# An antibody against citrate lyase holo-[acyl-carrier protein] synthase

Let's begin with the surface that the antibody covers. It is mostly helical, with loops at its edges, and it mixes aromatic and aliphatic side chains with several glutamates and some lysine. It belongs to our target, citrate lyase holo-[acyl-carrier protein] synthase from Bacillota.

Here is the target sequence: MNGFSMAKLLDDKEERYKKQTEMIVLNKLPVISFTINKPGTEKNNEIIKNIFASGLKEIESVLSVNNIEIMDRYCSSDGLSGPIIILSINFNPNKIKEWMVDIENNHPIGRLLDIDVIDEQRGHISRINLGFEARKCLICNDYAKICSRSQRHDMGDVLKKFYNICFLYIEKQQEKT

And here is the starting antibody Fv: VH: QVQLQESGPGLVAPSQSLSITCTVSGFSLTESRVNWVRQPPGKGLEWLGMISMEGRTHYNSALKSRLSISKDNSKSQVFLKMNSLHTDDTARYYCARGRGGRLDYWGQGTTLTVSS VL: DIVLTQSPASLSASVGETVTITCRASGNINRFLAWYQQKQGKSPQLLVYYAQLLADGVPSRFSGSGSGTQYSLKINSLQPEDFGSYYCQHSYRTPYTFGGGTKLEIK

Co-folded model of the target and the binder:
């Protein structure tokens, strides 16, 4: 990844964090901050937008089934860091995190989703602190953080796994229509 | 292991109909699409059509009026039928497994000769 | 229908050379492009999909690239087993289509 591209990605991440803080302070509510966990330097394309829309639909469905109203939202679809949405939710942030972890663990594309819950008093709510295991590597059964730091897997293999999960999901959704 | 195998009549007269069977193993027809592709002698590949996991069919635009693809999931078989054969339909016929639009496993193909 | 134009139609090269084959689409196919190799008398084999992802077991001397309407297959350091025909195919929407093929011959 060249220096210009990396600098732009870092700027986009800082903007996301600023917006999260702004919404928490303004609304005095926890937020759900959602993006796609895309490996490599290309964080946005037509496939990513499709997967993002599907993930958002699942988040909204879980909230709706539990009668939870979204009080405010911010969406950015065109940044180099990929699509993001931030939702202000008036509900217990630990319970919200439990539901989001369930999506990440059990939905067919859940492993590709990065769904944070942030509260003013608690900060980023940790899945480990709620008794869940850390996220697993896409390729092997080790924890994702360990595999990423050791660069155990070739980027080509990680990208292939990522896209194959995307393609399988998209194909199955098309069959339903 | 994933395998596809075509079987057909070999030789057919013009104006008659073709029926080729693709028998698959190592995967379920409810989890993958199957495509049909042909190759006339010495020429390139021509996509004929496919059948989806749920049985929806799609066909080559120029051949659509003459083609029919069906399957039997329980027998692991996909069927290609083509009516009103011409000598130009002489080709090797392949079935191939589809994944996200790519054809990752191919049968060995079966040759059809259309001759009087 | 989306038309794929491959070039060159044929190409001669020696073992050890690097070659590039191109595939141009008549409309945007958003990287839904695959490359196949067909050796004489054999079935086609998938090499590359989504324009750049290598199929399992394909040597790293093969690489694909491109976006929009312009795509390429590059073969570094040709080996004797690489000679044969190459086809591109799109899957952006039905009907799928193949390029006309490129025959790669030993010089």
């Amino acid at each position: 990844m060249n220096g210009f591209s990396m600098a732009k990605l870092l700027d986009d991440k800082e903007e996301r964090y600023k917006k999260q803080t702004e919404m928490i302070v303004l609304n005095k509510l926890p937020v759900i901050s959602f993006t796609i966990n895309k490996p490599g330097t290309e964080k946005n394309n037509e496939i990513i937008k499709n997967i993002f829309a599907s993930g958002l639909k699942e988040i909204e469905s879980v909230l709706s089934v539990n009668n939870i109203e979204i009080m405010d939202r911010y969406c950015s679809s065109d940044g180099l860091s990929g699509p993001i949405i931030i939702l202000s939710i008036n509900f217990n942030p630990n319970k919200i995190k439990e539901w989001m972890v369930d999506i990440e663990n059990n939905h067919p594309i859940g492993r590709l989703l990065d769904i944070d819950v942030i509260d003013e008093q608690r900060g980023h709510i940790s899945r480990i602190n709620l008794g869940f295991e850390a996220r697993k590597c896409l390729i092997c059964n080790d924890y994702a953080k360990i595999c990423s730091r050791s660069q155990r897997h070739d980027m080509g293999d990680v990208l292939k796994k990522f896209y194959n999960i995307c393609f399988l999901y998209i194909e199955k959704q098309q069959e339903k229509t | 292991q994933v395998q596809l195998q075509e079987s057909g009549p070999g030789l057919v007269a013009p104006s008659q109909s073709l029926s080729i069977t693709c028998t698959v193993s190592g995967f379920s027809l409810t989890e993958s699409r199957v495509n049909w592709v042909r190759q006339p002698p010495g020429k390139g590949l021509e996509w004929l059509g496919m059948i989806s996991m749920e049985g929806r069919t799609h066909y080559n635009s120029a051949l659509k009026s003459r083609l029919s693809i069906s399957k039997d999931n329980s027998k692991s078989q996909v069927f290609l039928k083509m009516n009103s054969l011409h000598t130009d339909d002489t080709a090797r016929y392949y079935c191939a497994r589809g994944r996200g639009g790519r054809l990752d496993y191919w049968g060995q193909g079966t040759t059809l000769t259309v001759s009087s | 229908d989306i038309v794929l134009t491959q070039s060159p139609a044929s190409l001669s090269a020696s073992v050890g050379e690097t070659v590039t084959i191109t595939c141009r689409a008549s409309g945007n196919i958003n990287r839904f492009l695959a490359w196949y190799q067909q050796k004489q008398g054999k079935s086609p084999q998938l090499l590359v999909y989504y324009a750049q992802l290598l199929a399992d077991g394909v040597p790293s001397r093969f690489s694909g690239s491109g976006s929009g309407t312009q795509y390429s297959l590059k073969i570094n350091s040709l080996q004797p087993e690489d000679f044969g025909s190459y086809y591109c195919q799109h899957s952006y929407r039905t009907p799928y289509t193949f390029g006309g093929g490129t025959k790669l011959e030993i010089k």

Every structure and outcome you will meet is computed, with no affinity measurement behind it. Residues are numbered sequentially along each chain, rather than by an antibody convention. Each mutant is built from the best design so far, which I call the reference, and is compared with it.

## The heavy-chain loops and the target's glutamates

Our first mutant is heavy-chain M53F. Should this replacement be made, recognition of the target is predicted to deteriorate. The methionine, in CDR-H2, lies against target E171 and E175 and makes a backbone hydrogen bond to E175. With phenylalanine we get no reliable picture of the complex, so I can only suggest that a rigid ring fits poorly where a flexible chain rests.

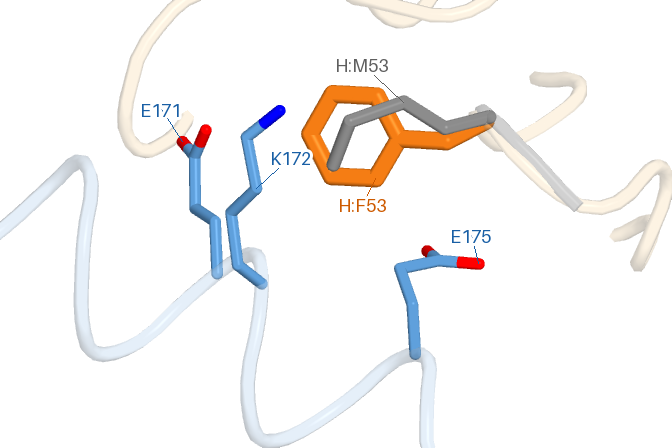
Heavy-chain M53F beside target E171, K172 and E175, with the old side chain in gray, the new one in orange and the target's residues in blue. Throughout, dashed lines are the polar contacts of just the one model drawn; only those that persist from model to model count as bonds in the text.

Given heavy-chain E54T + heavy-chain G98T + light-chain R31T, we would expect diminished binding. In the reference, heavy-chain E54 leans on target E175 and forms a backbone hydrogen bond with it, G98 in CDR-H3 grazes target E171, and R31 in CDR-L1 makes a salt bridge with target E42. Threonine cannot supply that positive charge, but the mutant's placement is uncertain, and we cannot single out any one replacement.

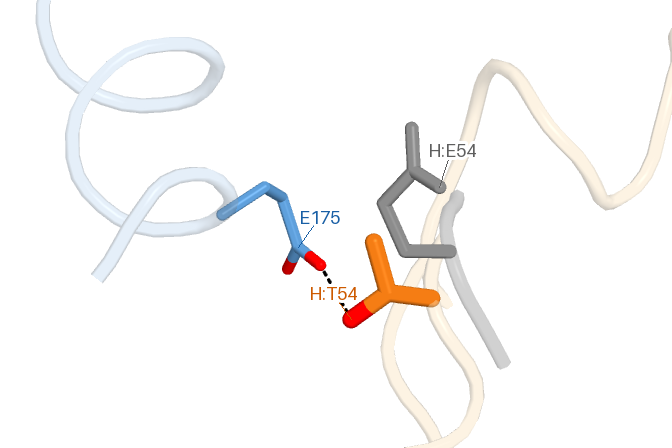
Heavy-chain E54T next to target E175.

The heavy-chain M53N mutant seems, in the prediction, to bind less strongly than the reference. Its contacts are unresolved. Asparagine is shorter and more polar than methionine, so it may cover the carbon stems of target E171 and E175 less well. Taken with phenylalanine, this suggests a position that prefers a long, pliable, nonpolar side chain.

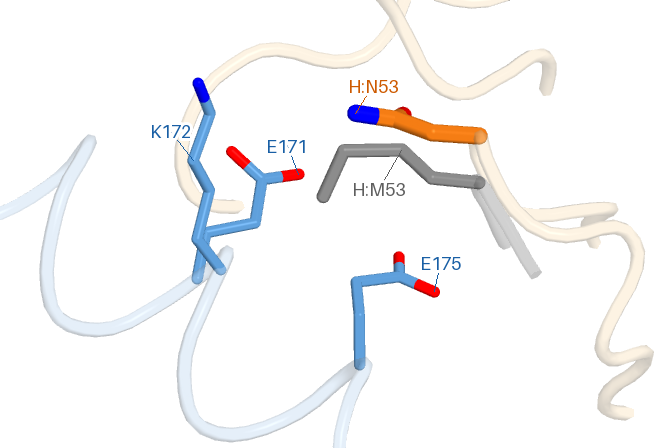
Heavy-chain M53N with target E171, K172 and E175.

## Along the target's helix, under both chains

With light-chain R31N + Y49S + L53Y, the modelled complex seems far more loosely bound. Consider what the original residues do. Light-chain R31 pairs with target E42, the framework residue Y49 both touches and hydrogen-bonds to target N164, and L53 in CDR-L2 nestles against target L159, K160 and Y163. The mutant removes a charge, shrinks one side chain and enlarges another. Any of these could hurt, and no dependable arrangement emerges to tell us which.

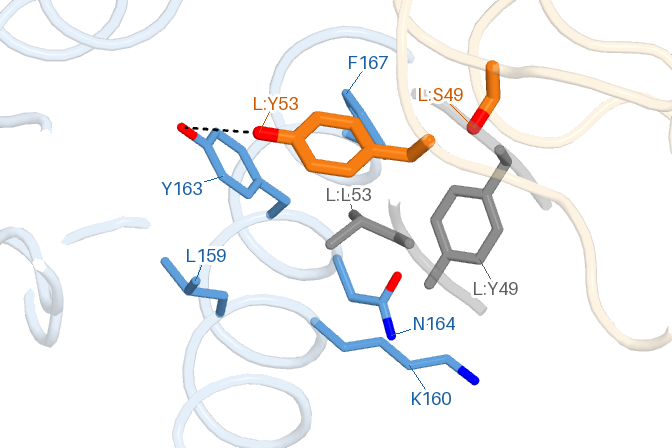
Light-chain L53Y + Y49S facing target L159, K160, Y163, N164 and F167.

Judged against the reference, heavy-chain R33K confers diminished predicted binding. This CDR-H1 arginine rests on target E171, forms salt bridges with target E171 and E175, and hydrogen-bonds to target Q174. We cannot say where the lysine settles. It keeps the charge, so the likely shortfall is geometry: arginine's broad guanidinium group can engage several partners more readily than a single amino group can.

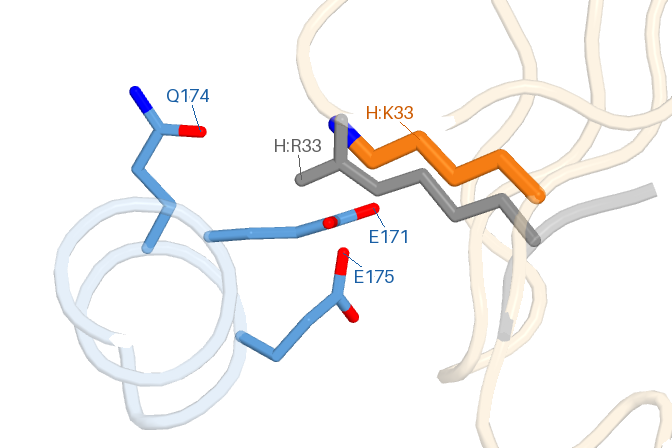
Heavy-chain R33K among target E171, Q174 and E175.

Should we make light-chain L53I, recognition is expected to deteriorate. The mutant cannot be placed with confidence, even though we have only exchanged isomers. Isoleucine branches closer to the backbone, and I infer that leucine's particular shape matters for its fit against target L159, K160 and Y163.

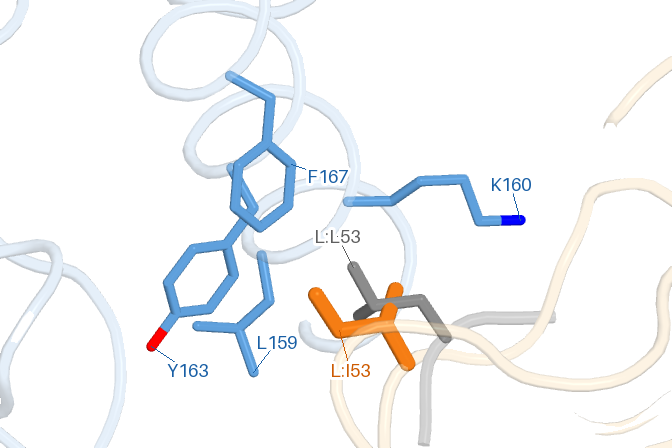
Light-chain L53I beside target L159, K160, Y163 and F167.

Given light-chain Y50V, we would expect greatly diminished binding. The tyrosine, in CDR-L2, spreads its ring over target I47, Y163 and F167, which together form a hydrophobic patch. Valine is hydrophobic too, but probably too small to span them, although we have no trustworthy structure to check. Our reference is still the starting design.

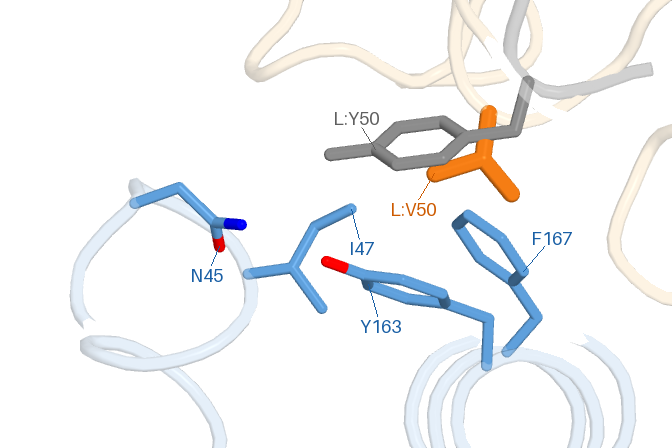
Light-chain Y50V with target N45, I47, Y163 and F167.

## The light-chain edges

The light-chain N30D mutant is predicted to bind more strongly than the reference. The asparagine, in CDR-L1, hydrogen-bonds to target E46, whereas the aspartate only brushes it. Losing a hydrogen bond and putting one acid near another would ordinarily look unfavorable, so the contacts do not explain this gain. The mutant becomes our reference.

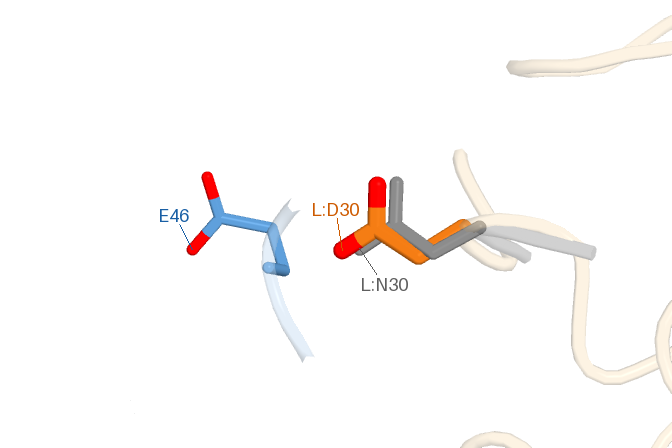
Light-chain N30D near target E46.

With light-chain L54N, the computed complex seems about as tightly bound. Both leucine and asparagine at this CDR-L2 position make a backbone hydrogen bond to target K160. A contact through the main chain can be indifferent to the side chain, which plausibly accounts for the tie. We keep the leucine.

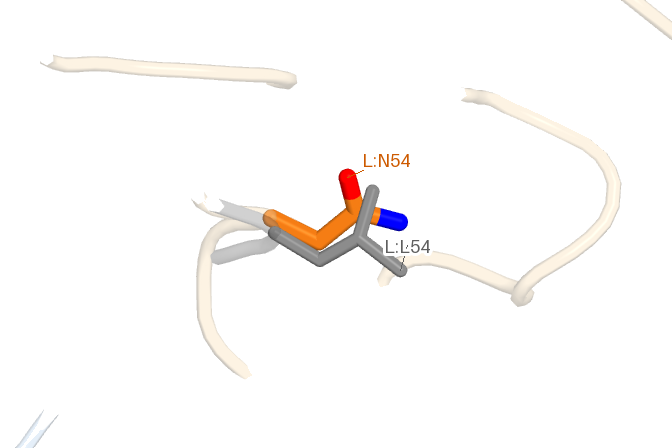
Light-chain L54N, with no target residue near enough to be drawn.

## CDR-H2 and CDR-L2, on either side of the interface

Judged against the current reference, heavy-chain M53F confers sharply diminished predicted binding. We have seen this replacement in the starting design, and again it leaves the complex poorly defined. That strengthens the inference that methionine's fit over target E171 and E175 is hard for a ring to reproduce.

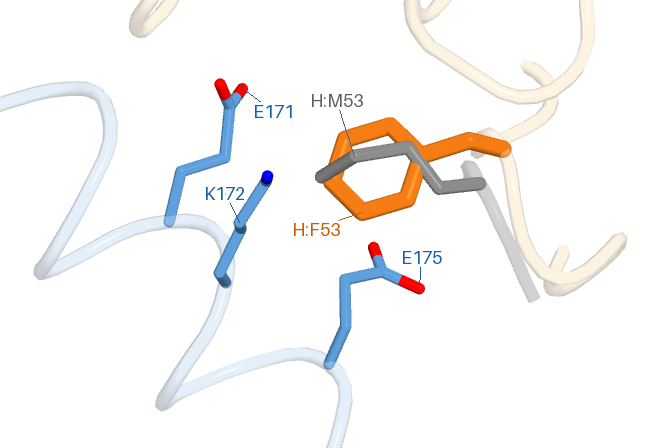
Heavy-chain M53F alongside target E171, K172 and E175.

Should heavy-chain S32A + heavy-chain E54K + light-chain D30N be made, predicted recognition will improve. Yet the contacts hardly move. Heavy-chain position 32, in CDR-H1, has no lasting contact with either residue. Heavy-chain K54 keeps the packing and backbone hydrogen bond to target E175, and the restored light-chain N30 merely skims target E46, as the aspartate does.

Exchanging a negative charge for a positive one beside a target glutamate could help, but no mutant tests that alone. All three replacements go forward, which returns the light chain to its starting sequence.

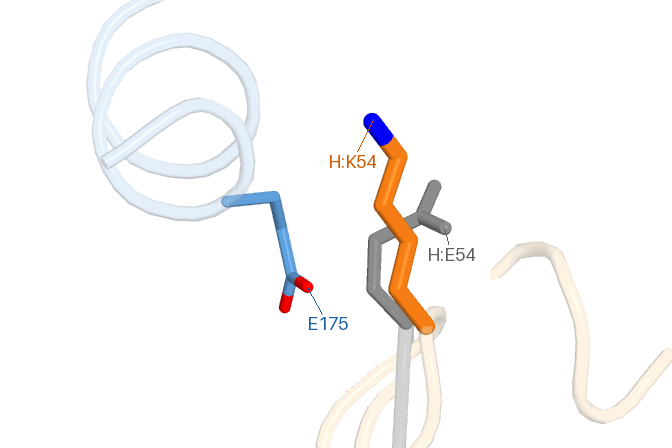
Heavy-chain E54K beside target E175.

Given light-chain Y50W, we would expect essentially unaltered binding. Tryptophan covers target I47, Y163 and F167 as tyrosine does, and also reaches target N45, while light-chain L53 loses its packing against target K160. Recall the valine here: together these mutants suggest that the patch wants a broad aromatic face, with no net reward for a second ring. Tyrosine stays.

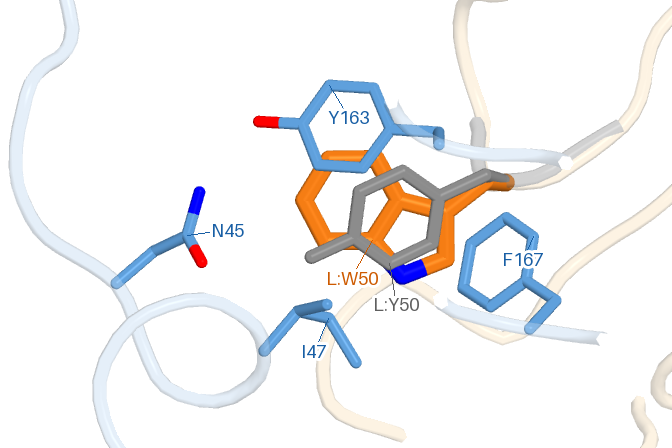
Light-chain Y50W over target N45, I47, Y163 and F167.

It seems from the prediction that the heavy-chain K54Y mutant binds less strongly than the reference. Tyrosine still lies against target E175, but the backbone hydrogen bonds to that glutamate disappear, both here and at neighboring heavy-chain M53. Glutamate and lysine each allow those bonds, so the bulky ring may be nudging the loop out of position. We keep the lysine.

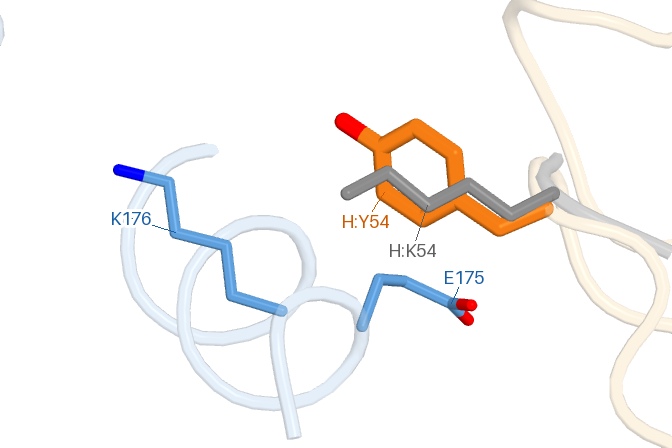
Heavy-chain K54Y with target E175 and K176.

With light-chain Y49R + Y50M + D56S, the modelled complex seems much more loosely bound. In this reference, light-chain Y49 hydrogen-bonds to target N164 and rests on target F167, light-chain Y50 covers the hydrophobic patch, and D56 in CDR-L2 forms a salt bridge with target K160. The mutant has no convincing bound arrangement. Giving up two rings and a charge pair is a plausible cause, though we cannot apportion the loss.

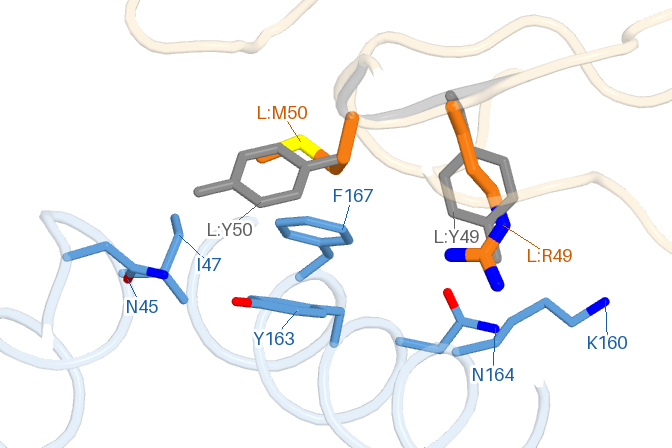
Light-chain Y50M + Y49R, overlaid on the reference's pose, with target N45, I47, K160, Y163, N164 and F167.

Judged against the reference, heavy-chain R56S confers no real change in predicted binding. The CDR-H2 arginine hydrogen-bonds to the backbone of target T177, and serine makes no persistent contact. T177 is the last residue of our target sequence, and a bond to a potentially mobile chain end may be worth little. The reference keeps its arginine.

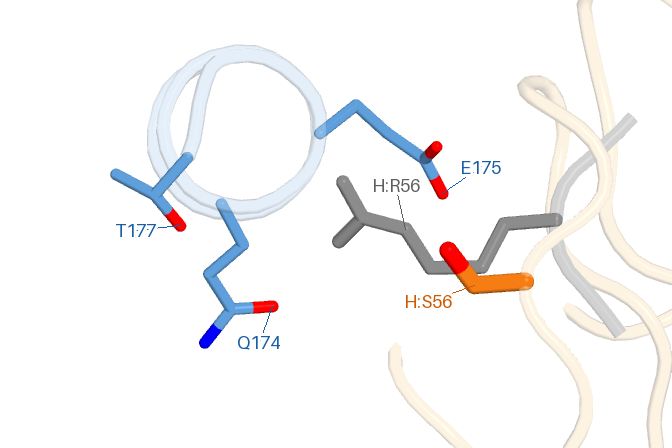
Heavy-chain R56S near target Q174, E175 and T177.

## CDR-H3 and the middle of the site

Should we make heavy-chain G100L, recognition is predicted to improve. Glycine offers only a backbone hydrogen bond to target E171. Leucine preserves it and adds a side chain that settles against target F167, I170 and E171. Heavy-chain R102 loses its hydrogen bond to target N164, but the newly covered nonpolar surface appears to outweigh that. We carry the leucine forward.

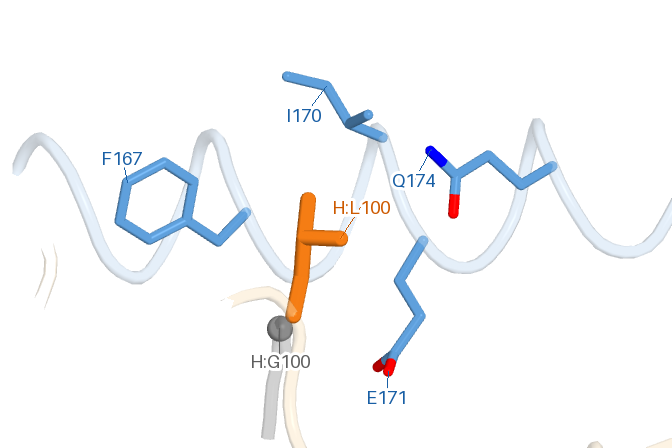
Heavy-chain G100L facing target F167, I170, E171 and Q174.

Given heavy-chain G101F, we would expect improved binding. This glycine has no stable contact with the target, whereas phenylalanine lies against target F167, I170 and Q174.

Notice how the neighbors adjust. Heavy-chain L100 leaves target I170 and picks up target N164 and L168. Heavy-chain R99 gains a salt bridge to target E171, while heavy-chain R33 gives up both its bridge and its packing there. The benefit probably reflects the ring's own contacts together with this reorganization, and the mutant becomes the reference.

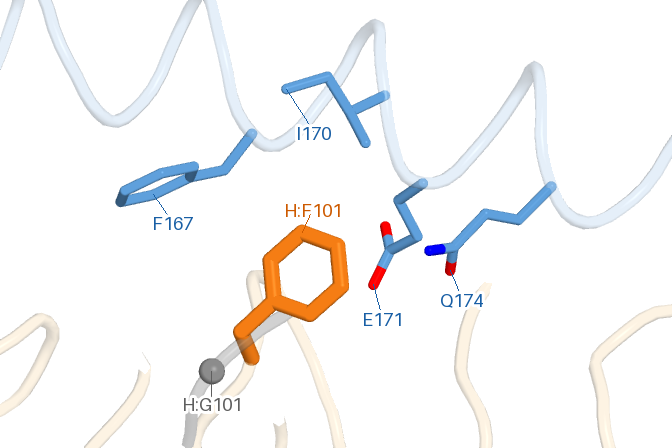
Heavy-chain G101F facing target F167, I170, E171 and Q174.

## The interface as a whole

That last mutant is the best design overall. It differs from the start by heavy-chain S32A + E54K + G100L + G101F. Its predicted binding is far better than the starting antibody's, and its interface is modelled with confidence.

Here is its sequence: VH: QVQLQESGPGLVAPSQSLSITCTVSGFSLTEARVNWVRQPPGKGLEWLGMISMKGRTHYNSALKSRLSISKDNSKSQVFLKMNSLHTDDTARYYCARGRLFRLDYWGQGTTLTVSS VL: DIVLTQSPASLSASVGETVTITCRASGNINRFLAWYQQKQGKSPQLLVYYAQLLADGVPSRFSGSGSGTQYSLKINSLQPEDFGSYYCQHSYRTPYTFGGGTKLEIK

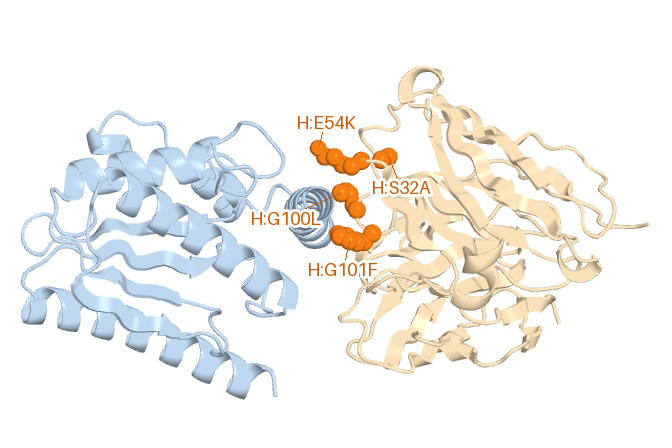
The whole final complex, with the target in pale blue, the antibody in pale orange and the side chains that differ from the start as orange spheres.

So what does this target want from a binder? The predictions favor generous nonpolar cover around target F167. In the heavy chain, that means leucine at 100 and phenylalanine at 101, each a gain as a single replacement. In the light chain, it means a large aromatic at 50, spanning target I47, Y163 and F167, and leucine at 53, against target K160 and Y163.

Around target E171 and E175, the predictions favor arginine at heavy-chain 33, flexible methionine at heavy-chain 53 and intact CDR-H2 backbone hydrogen bonds. The best design also pairs heavy-chain R99 with target E171 and places heavy-chain S52 and K54 at target E175, although the lysine's advantage is seen only in combination. The same caution applies to keeping light-chain R31, Y49 and D56 for target E42, N164 and K160, respectively.

Light-chain 54 and heavy-chain 56 each tolerate the one alternative tried. What the predictions discourage is a small side chain at light-chain 50, a ring at heavy-chain 53 or 54, and a short polar residue at heavy-chain 53. Even the conservative heavy-chain R33K and light-chain L53I lower predicted binding, so at those positions, preserve the side chain's shape as well as its chemistry.